Interviewer: The starting design is a nanobody against an ArsR family transcriptional regulator from Gammaproteobacteria.

The target sequence is: MDKYNIFAQDQRMLLLHFLAENNNSANDEVLQDCLRLYGHRISRDVVRTQLNWLAEQGLVNVSDFGHLRIGKLTARGFDVSQNQATVEGVKKNPFIDGFR

The nanobody starts as: EVQLLESGGGLVQPGGSLRLSCAASGFISDKDVMSWVRQAPGKGPEWVSGILPRVSFAYYARSVKGRFTISRDNSKNTLYLQMNSLRAEDTAVYYCARTDLENFDPDGGVNFDYRGQGTLVTVSS

The two are predicted to dock like this:
Amino acid sequence: MDKYNIFAQDQRMLLLHFLAENNNSANDEVLQDCLRLYGHRISRDVVRTQLNWLAEQGLVNVSDFGHLRIGKLTARGFDVSQNQATVEGVKKNPFIDGFR
Amino acid sequence: EVQLLESGGGLVQPGGSLRLSCAASGFISDKDVMSWVRQAPGKGPEWVSGILPRVSFAYYARSVKGRFTISRDNSKNTLYLQMNSLRAEDTAVYYCARTDLENFDPDGGVNFDYRGQGTLVTVSS
């Protein structure tokens, strides 16, 4: 029954990764498309749920513009996306080369 | 309707580089994944890399990550694959493909609505 928590941890890592690669900002529609490209078919409601969770941890700032939810990476969120910090509930980013 | 034309293949030594091009004609939606797919002799198709045109996000098969770079030039409606550090196992016919994002599956077979004729890459001593 923890299967959804494991998926949520992966989705959170990917969301931080996509934000970092997209100049620290993106809307939920773009983030959903990026997740699909990486093999994750999830709804916009799930994307929004993970964005809100990340905001509660101080990793992103969220705002709404019309029907879009916009995520903006905080300085700590960027550090987590680059494996420079850790937060329980967010997997390490496998797309970042090792530390030097 | 979309037409795709690959070019840039050839014979190259191991460790060498090639740049493949795919000229697209027709409309490419921001919900389309543009991909490179390769087929080695006697093997099934293998997805190599894909890109979402609107946001330029790219994804790569593990076998090519760090060696290949997919990119696009929207002003010329052209997809590129820069292939570096080529190995014998990269020998294949390389195809450019367009796939609706909802049907895209990078871990399985790739559905092709449109596929060009391919361009042969041979990596041999």

How does it sit on the target?

Designer: The predictions give it no settled position. Every structure we discuss, and every gain, loss or neutral effect, is a computational estimate rather than a measurement. Residues are numbered sequentially along each chain, not by an antibody scheme.

Interviewer: The first round is Y59H, in CDR2. What happens?

Designer: Computed binding goes up, and this becomes the parent sequence, the best design so far and the base for further mutations. The nanobody now takes a defined position, with His59 against the target's Leu37 and Tyr38. A compact polar ring may fit there better than tyrosine, though there are no reliable earlier contacts to compare.

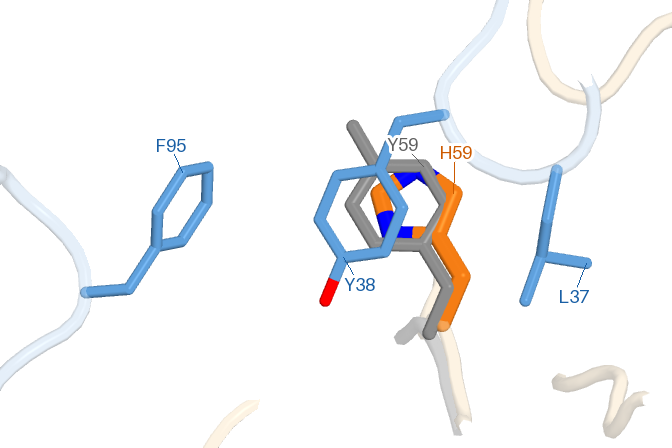
Y59H beside target Leu37, Tyr38 and Phe95, with the old side chain gray, the new one orange and target residues blue. Here and below, any dashes link polar atoms that lie close in one sampled model; the description keeps to bonds found in a majority of the models.

Interviewer: What about K31R, F57I and L101I together, one in each CDR?

Designer: They are expected to enhance affinity, and all three join the parent sequence. Arg31 keeps lysine's salt bridge to target Asp33, and Ile101 lies against target Asp33 and Arg36 as leucine does. Ile57 retains phenylalanine's contacts with target Phe18, Glu21 and Cys34 but drops Asn22. The gain may come from subtle changes of shape, and no single mutation can take the credit.

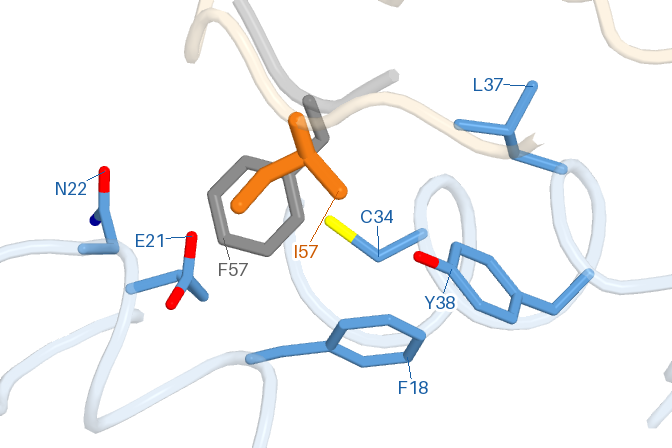
F57I with target Phe18, Glu21, Asn22, Cys34, Leu37 and Tyr38.

Interviewer: How does the combination of R31L, I101W and F104M fare?

Designer: Computed binding drops sharply, so the parent sequence stays. The variant has no dependable placement. Leucine cannot form Arg31's salt bridge, tryptophan adds bulk beside target Asp33 and Arg36, and methionine replaces a CDR3 ring that rests on target Leu37. Any of these could contribute.

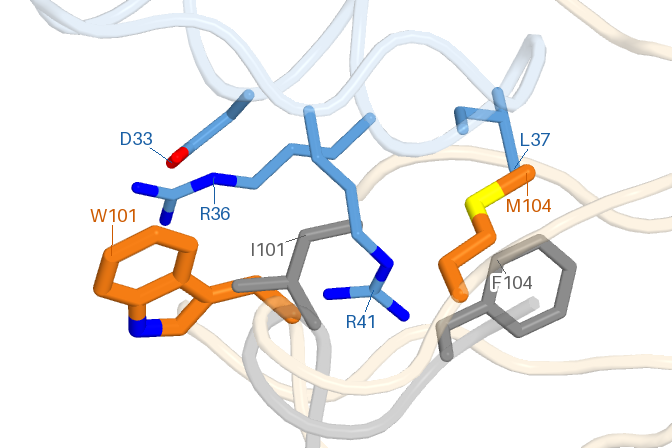
I101W and F104M laid onto the parent's pose, near target Asp33, Arg36, Leu37 and Arg41.

Interviewer: And E102W, in CDR3?

Designer: That is expected to reduce affinity greatly, and it is dropped. The binder's Glu102 makes a salt bridge with target Arg36 and a backbone hydrogen bond to target Arg41. With tryptophan, no clear binding position emerges, plausibly because a large neutral ring cannot supply the negative charge that suits these arginines.

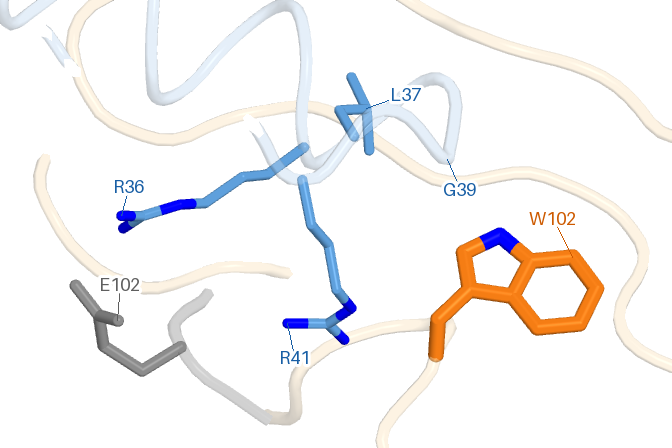
E102W laid onto the parent's pose, with target Arg36, Leu37, Gly39 and Arg41.

Interviewer: What does P53V do in CDR2?

Designer: It raises computed binding, and Val53 is carried forward. The contacts don't explain why. Neither proline nor valine touches the target consistently, and the neighboring binder residue, Leu52, even loses its contact with target Leu37. An effect on loop shape is possible, since proline restricts the backbone.

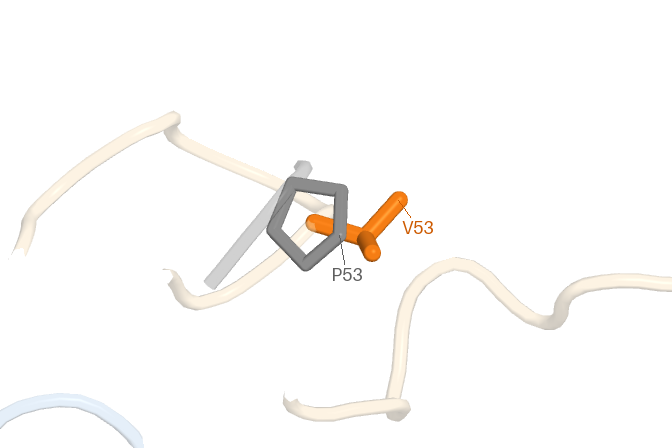
P53V, with no target residue close enough to be drawn.

Interviewer: Next door is L52W. How does that turn out?

Designer: Predicted affinity falls a long way, so leucine stays. Leu52 nestles against Asp33 and Cys34 on a target helix, whereas the tryptophan variant cannot be placed with confidence. The space probably cannot accommodate a broad, rigid ring.

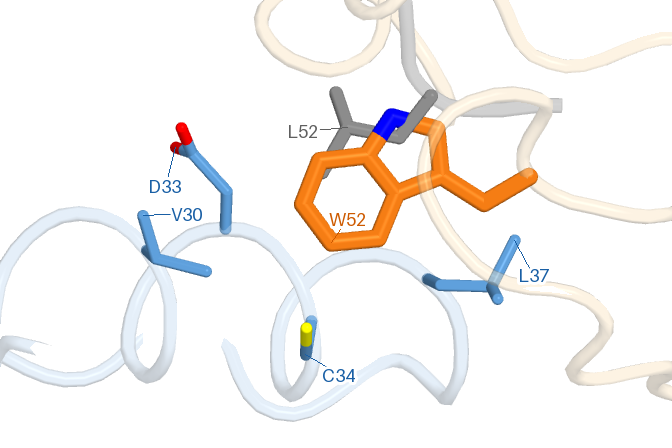
L52W with target Val30, Asp33, Cys34 and Leu37.

Interviewer: And L52M, at the same position?

Designer: Computed binding is essentially unchanged, and the parent sequence keeps leucine. Methionine preserves the contacts with target Asp33 and Cys34 and also reaches Leu37. A flexible hydrophobic chain of similar volume seems acceptable, but an extra contact need not bring a gain.

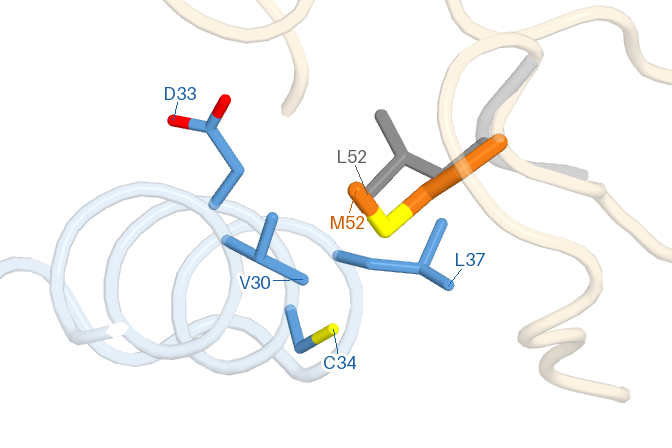
L52M with target Val30, Asp33, Cys34 and Leu37.

Interviewer: The next round combines R31S, H59L and F104Y. What is the result?

Designer: A large reduction in affinity is expected, and none is kept. Ser31 has no lasting contact, so the salt bridge to target Asp33 disappears. Leu59 still meets target Leu37 and Tyr38, while Tyr104 keeps both the contact with Leu37 and the backbone hydrogen bond to target Arg41. Elsewhere, the binder's Pro106 comes away from target Gly39. The lost charge pair is one suspect, but this round cannot separate the three mutations.

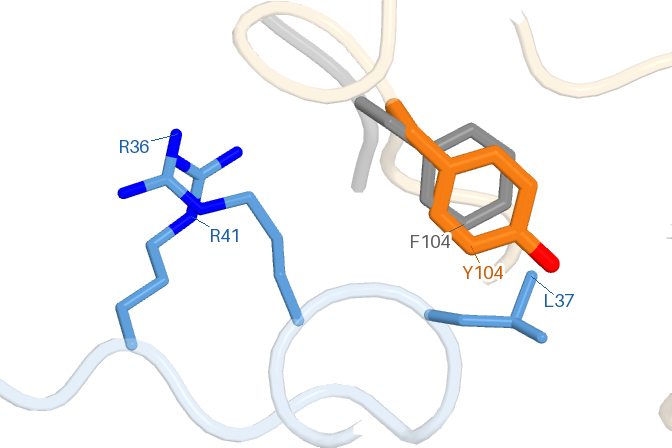
F104Y with target Arg36, Leu37 and Arg41.

Interviewer: What happens with E102L?

Designer: Computed binding goes down steeply, and Glu102 remains. Leucine cannot pair with target Arg36, and the nanobody again has no settled position. Since two hydrophobic residues of different sizes both fare badly, the missing carboxylate is a likelier cause than bulk alone.

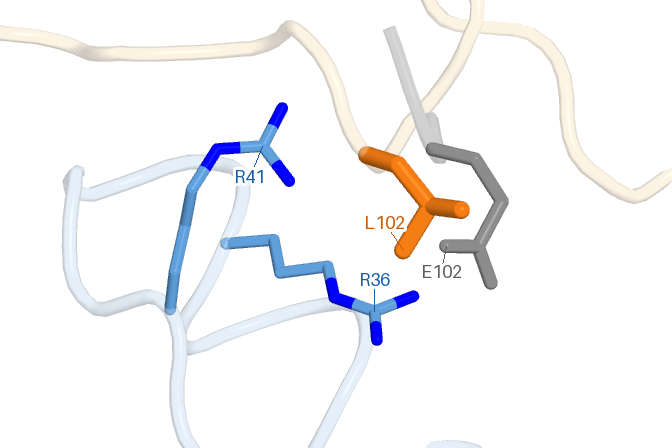
E102L laid onto the parent's pose, beside target Arg36 and Arg41.

Interviewer: How about R54K, H59M and E102W together?

Designer: The set is expected to reduce affinity substantially and is discarded. Lys54 still touches target Val30 but lacks arginine's salt bridge to Asp33, and Met59 stays against target Leu37 and Tyr38. Trp102 leans on target Arg36, without the salt bridge or the backbone hydrogen bond to Arg41. The binder's Leu52 regains target Leu37, while its Pro106 loses Gly39. E102W is very damaging alone, so it could account for much of this.

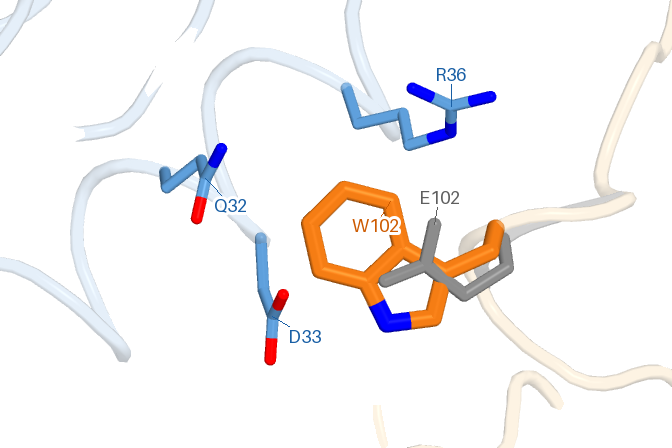
E102W with target Gln32, Asp33 and Arg36.

Interviewer: What does R31L do by itself?

Designer: Computed binding goes down, so Arg31 is retained. Arginine lies against target Asp33 and pairs with its charge, whereas leucine only grazes it. That attraction appears worth having, even though it puts Arg31 near the like charge of target Arg36.

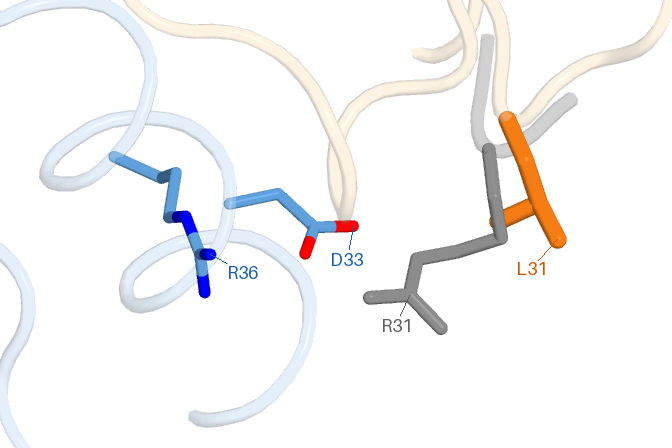
R31L with target Asp33 and Arg36.

Interviewer: And A58W, in CDR2?

Designer: It is expected to reduce affinity, and alanine stays. Both residues make a backbone hydrogen bond to target Tyr38, so the contacts leave the decline unexplained. Such a bond needs no large side chain, and the added bulk may simply be awkward to house.

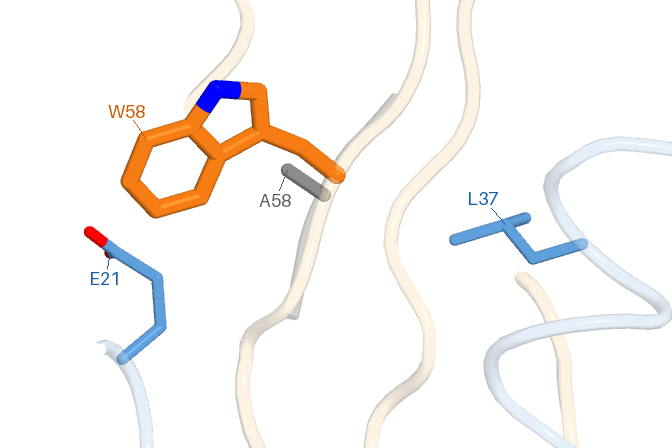
A58W with target Glu21 and Leu37.

Interviewer: What comes of V33F, in the binder's CDR1?

Designer: A large fall in computed binding, which leaves the parent sequence as it is. The binder's Val33 makes a hydrophobic contact with target Leu37, and with phenylalanine the complex has no reliable arrangement. Both side chains are nonpolar, which points to size or shape as the problem.

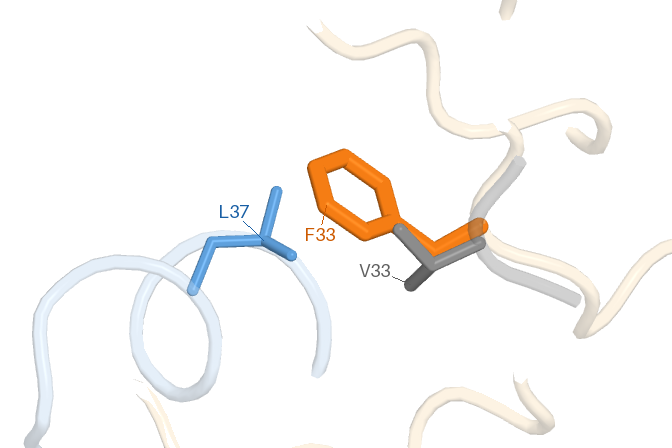
V33F with target Leu37.

Interviewer: How does I101W fare on its own?

Designer: Affinity is expected to drop markedly, so Ile101 stays. In the current parent sequence, isoleucine touches target Asp33, Arg36 and Leu37. Tryptophan trades Leu37 for Gln32 and adds a hydrogen bond to Asp33. Elsewhere in the binder, Leu52 picks up target Leu37 and Glu102 gains a backbone hydrogen bond to Arg36, but Val55 loses target Val30. The larger ring may shift the whole interface in a way the new contacts cannot repay.

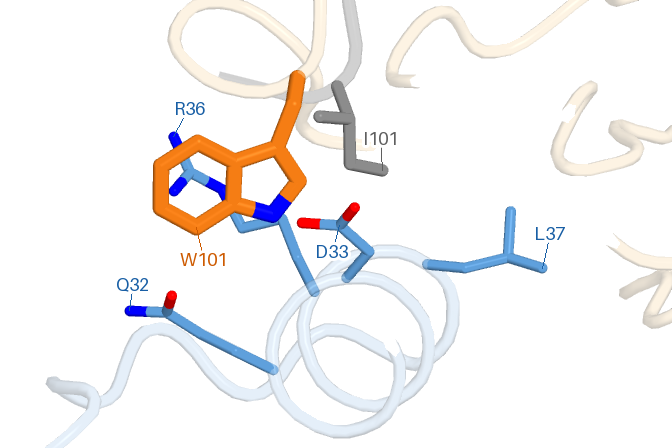
I101W with target Gln32, Asp33, Arg36 and Leu37.

Interviewer: And H59L alone?

Designer: Computed binding declines, and histidine is kept. Leucine touches the same target residues, Leu37 and Tyr38, yet the binder's Val55 and Pro106 lose their contacts with target Val30 and Gly39, respectively. Histidine's shape or polarity may help seat the nanobody so that those other contacts can form.

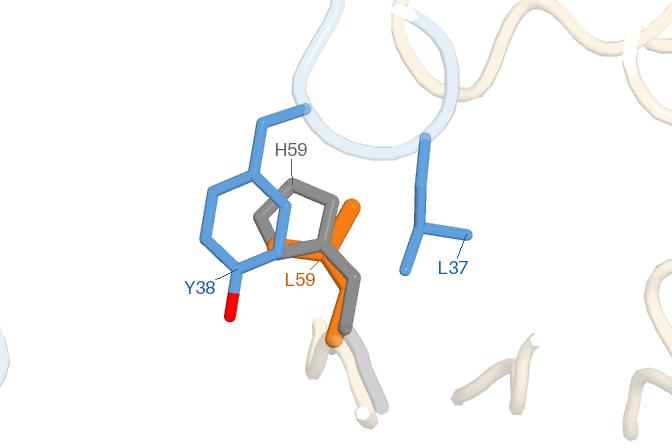
H59L with target Leu37 and Tyr38.

Interviewer: What is the prediction for L52F?

Designer: It is expected to reduce affinity severely and is not adopted. Phenylalanine still touches target Asp33 and Cys34, but the binder's Arg54 loses its salt bridge to Asp33, Val55 leaves target Val30, and Ile101 leaves target Arg36. Alongside the tryptophan and methionine results, this suggests that an aromatic ring here pushes the surrounding loops out of place.

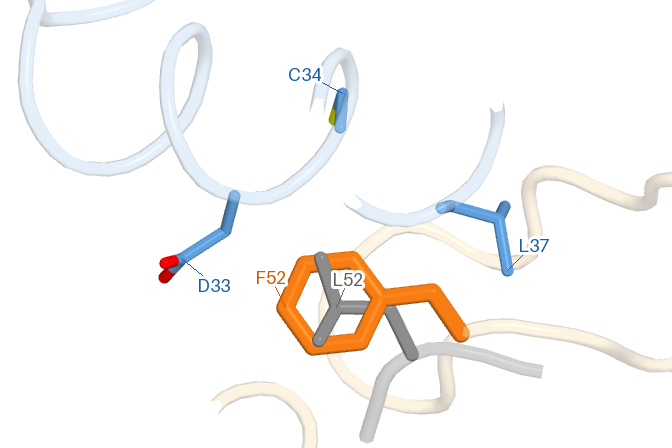
L52F with target Asp33, Cys34 and Leu37.

Interviewer: What about R54A, also in CDR2?

Designer: Computed binding holds about level, and the parent sequence keeps Arg54. Alanine gives up both the contact with target Val30 and the salt bridge to Asp33, at no apparent cost. Perhaps that bridge is dispensable because the binder's Arg31 already pairs with the same aspartate.

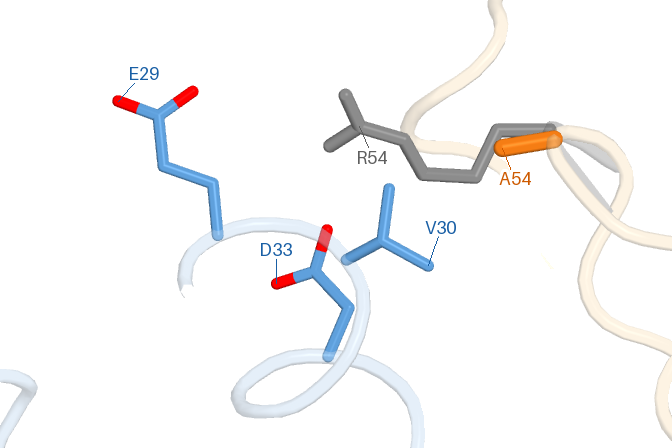
R54A with target Glu29, Val30 and Asp33.

Interviewer: And R54D?

Designer: Computed binding goes down heavily, so arginine stays. The aspartate variant finds no convincing position on the target. Because alanine is tolerated, losing arginine's contacts is unlikely to be the cause. More probably, the new negative charge is repelled by target Asp33 and nearby Glu29.

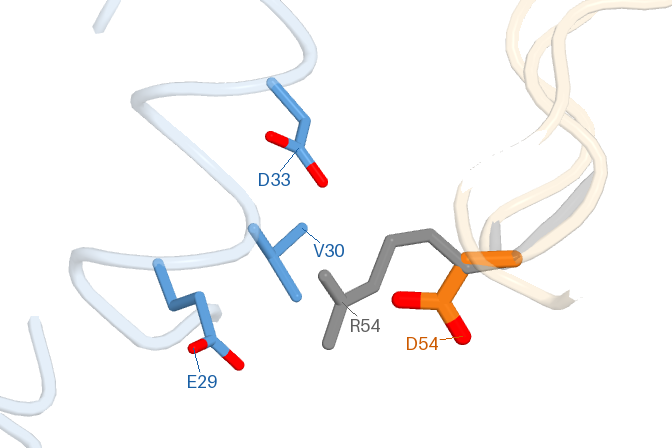
R54D laid onto the parent's pose, near target Glu29, Val30 and Asp33.

Interviewer: Which design comes out best overall?

Designer: The one carrying K31R, P53V, F57I, Y59H and L101I. Its predicted binding is far better than the starting design's, although confidence in the modelled interface is only moderate.

Its sequence is: EVQLLESGGGLVQPGGSLRLSCAASGFISDRDVMSWVRQAPGKGPEWVSGILVRVSIAHYARSVKGRFTISRDNSKNTLYLQMNSLRAEDTAVYYCARTDIENFDPDGGVNFDYRGQGTLVTVSS

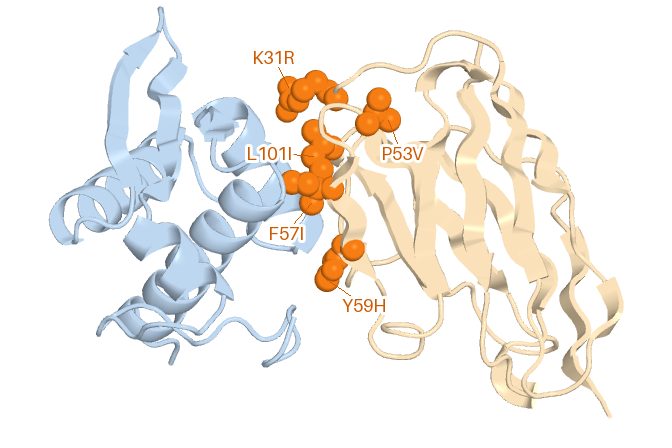
The whole final complex, with the target pale blue, the binder pale orange and side chains that differ from the start as orange spheres.

Interviewer: So what does this target want from a binder?

Designer: The predictions favor close packing around the target's Leu37, with complementary charges alongside. The binder's Val33, His59, Ile101 and Phe104 surround that leucine, while Leu52 fits against target Asp33 and Cys34. Around them, Val55 covers target Val30, Ile57 meets Phe18 and Glu21, and Pro106 touches Gly39. Backbone hydrogen bonds link the binder's Ala58 to target Tyr38, and its Glu102 and Phe104 to target Arg41.

For charge, they favor glutamate at binder position 102, facing target Arg36, and a positive residue at 31, facing target Asp33. Position 54 accepts arginine or alanine. For shape, they favor leucine or methionine at 52, modest aliphatic side chains at 33 and 101, alanine at 58, and histidine over tyrosine or leucine at 59. Valine is preferred to proline at 53, despite making no steady contact.

The changes to avoid, on these predictions, are hydrophobic replacements for the charges at binder positions 31 and 102, a negative charge at 54, and bulky aromatic rings at 33, 52, 58 or 101.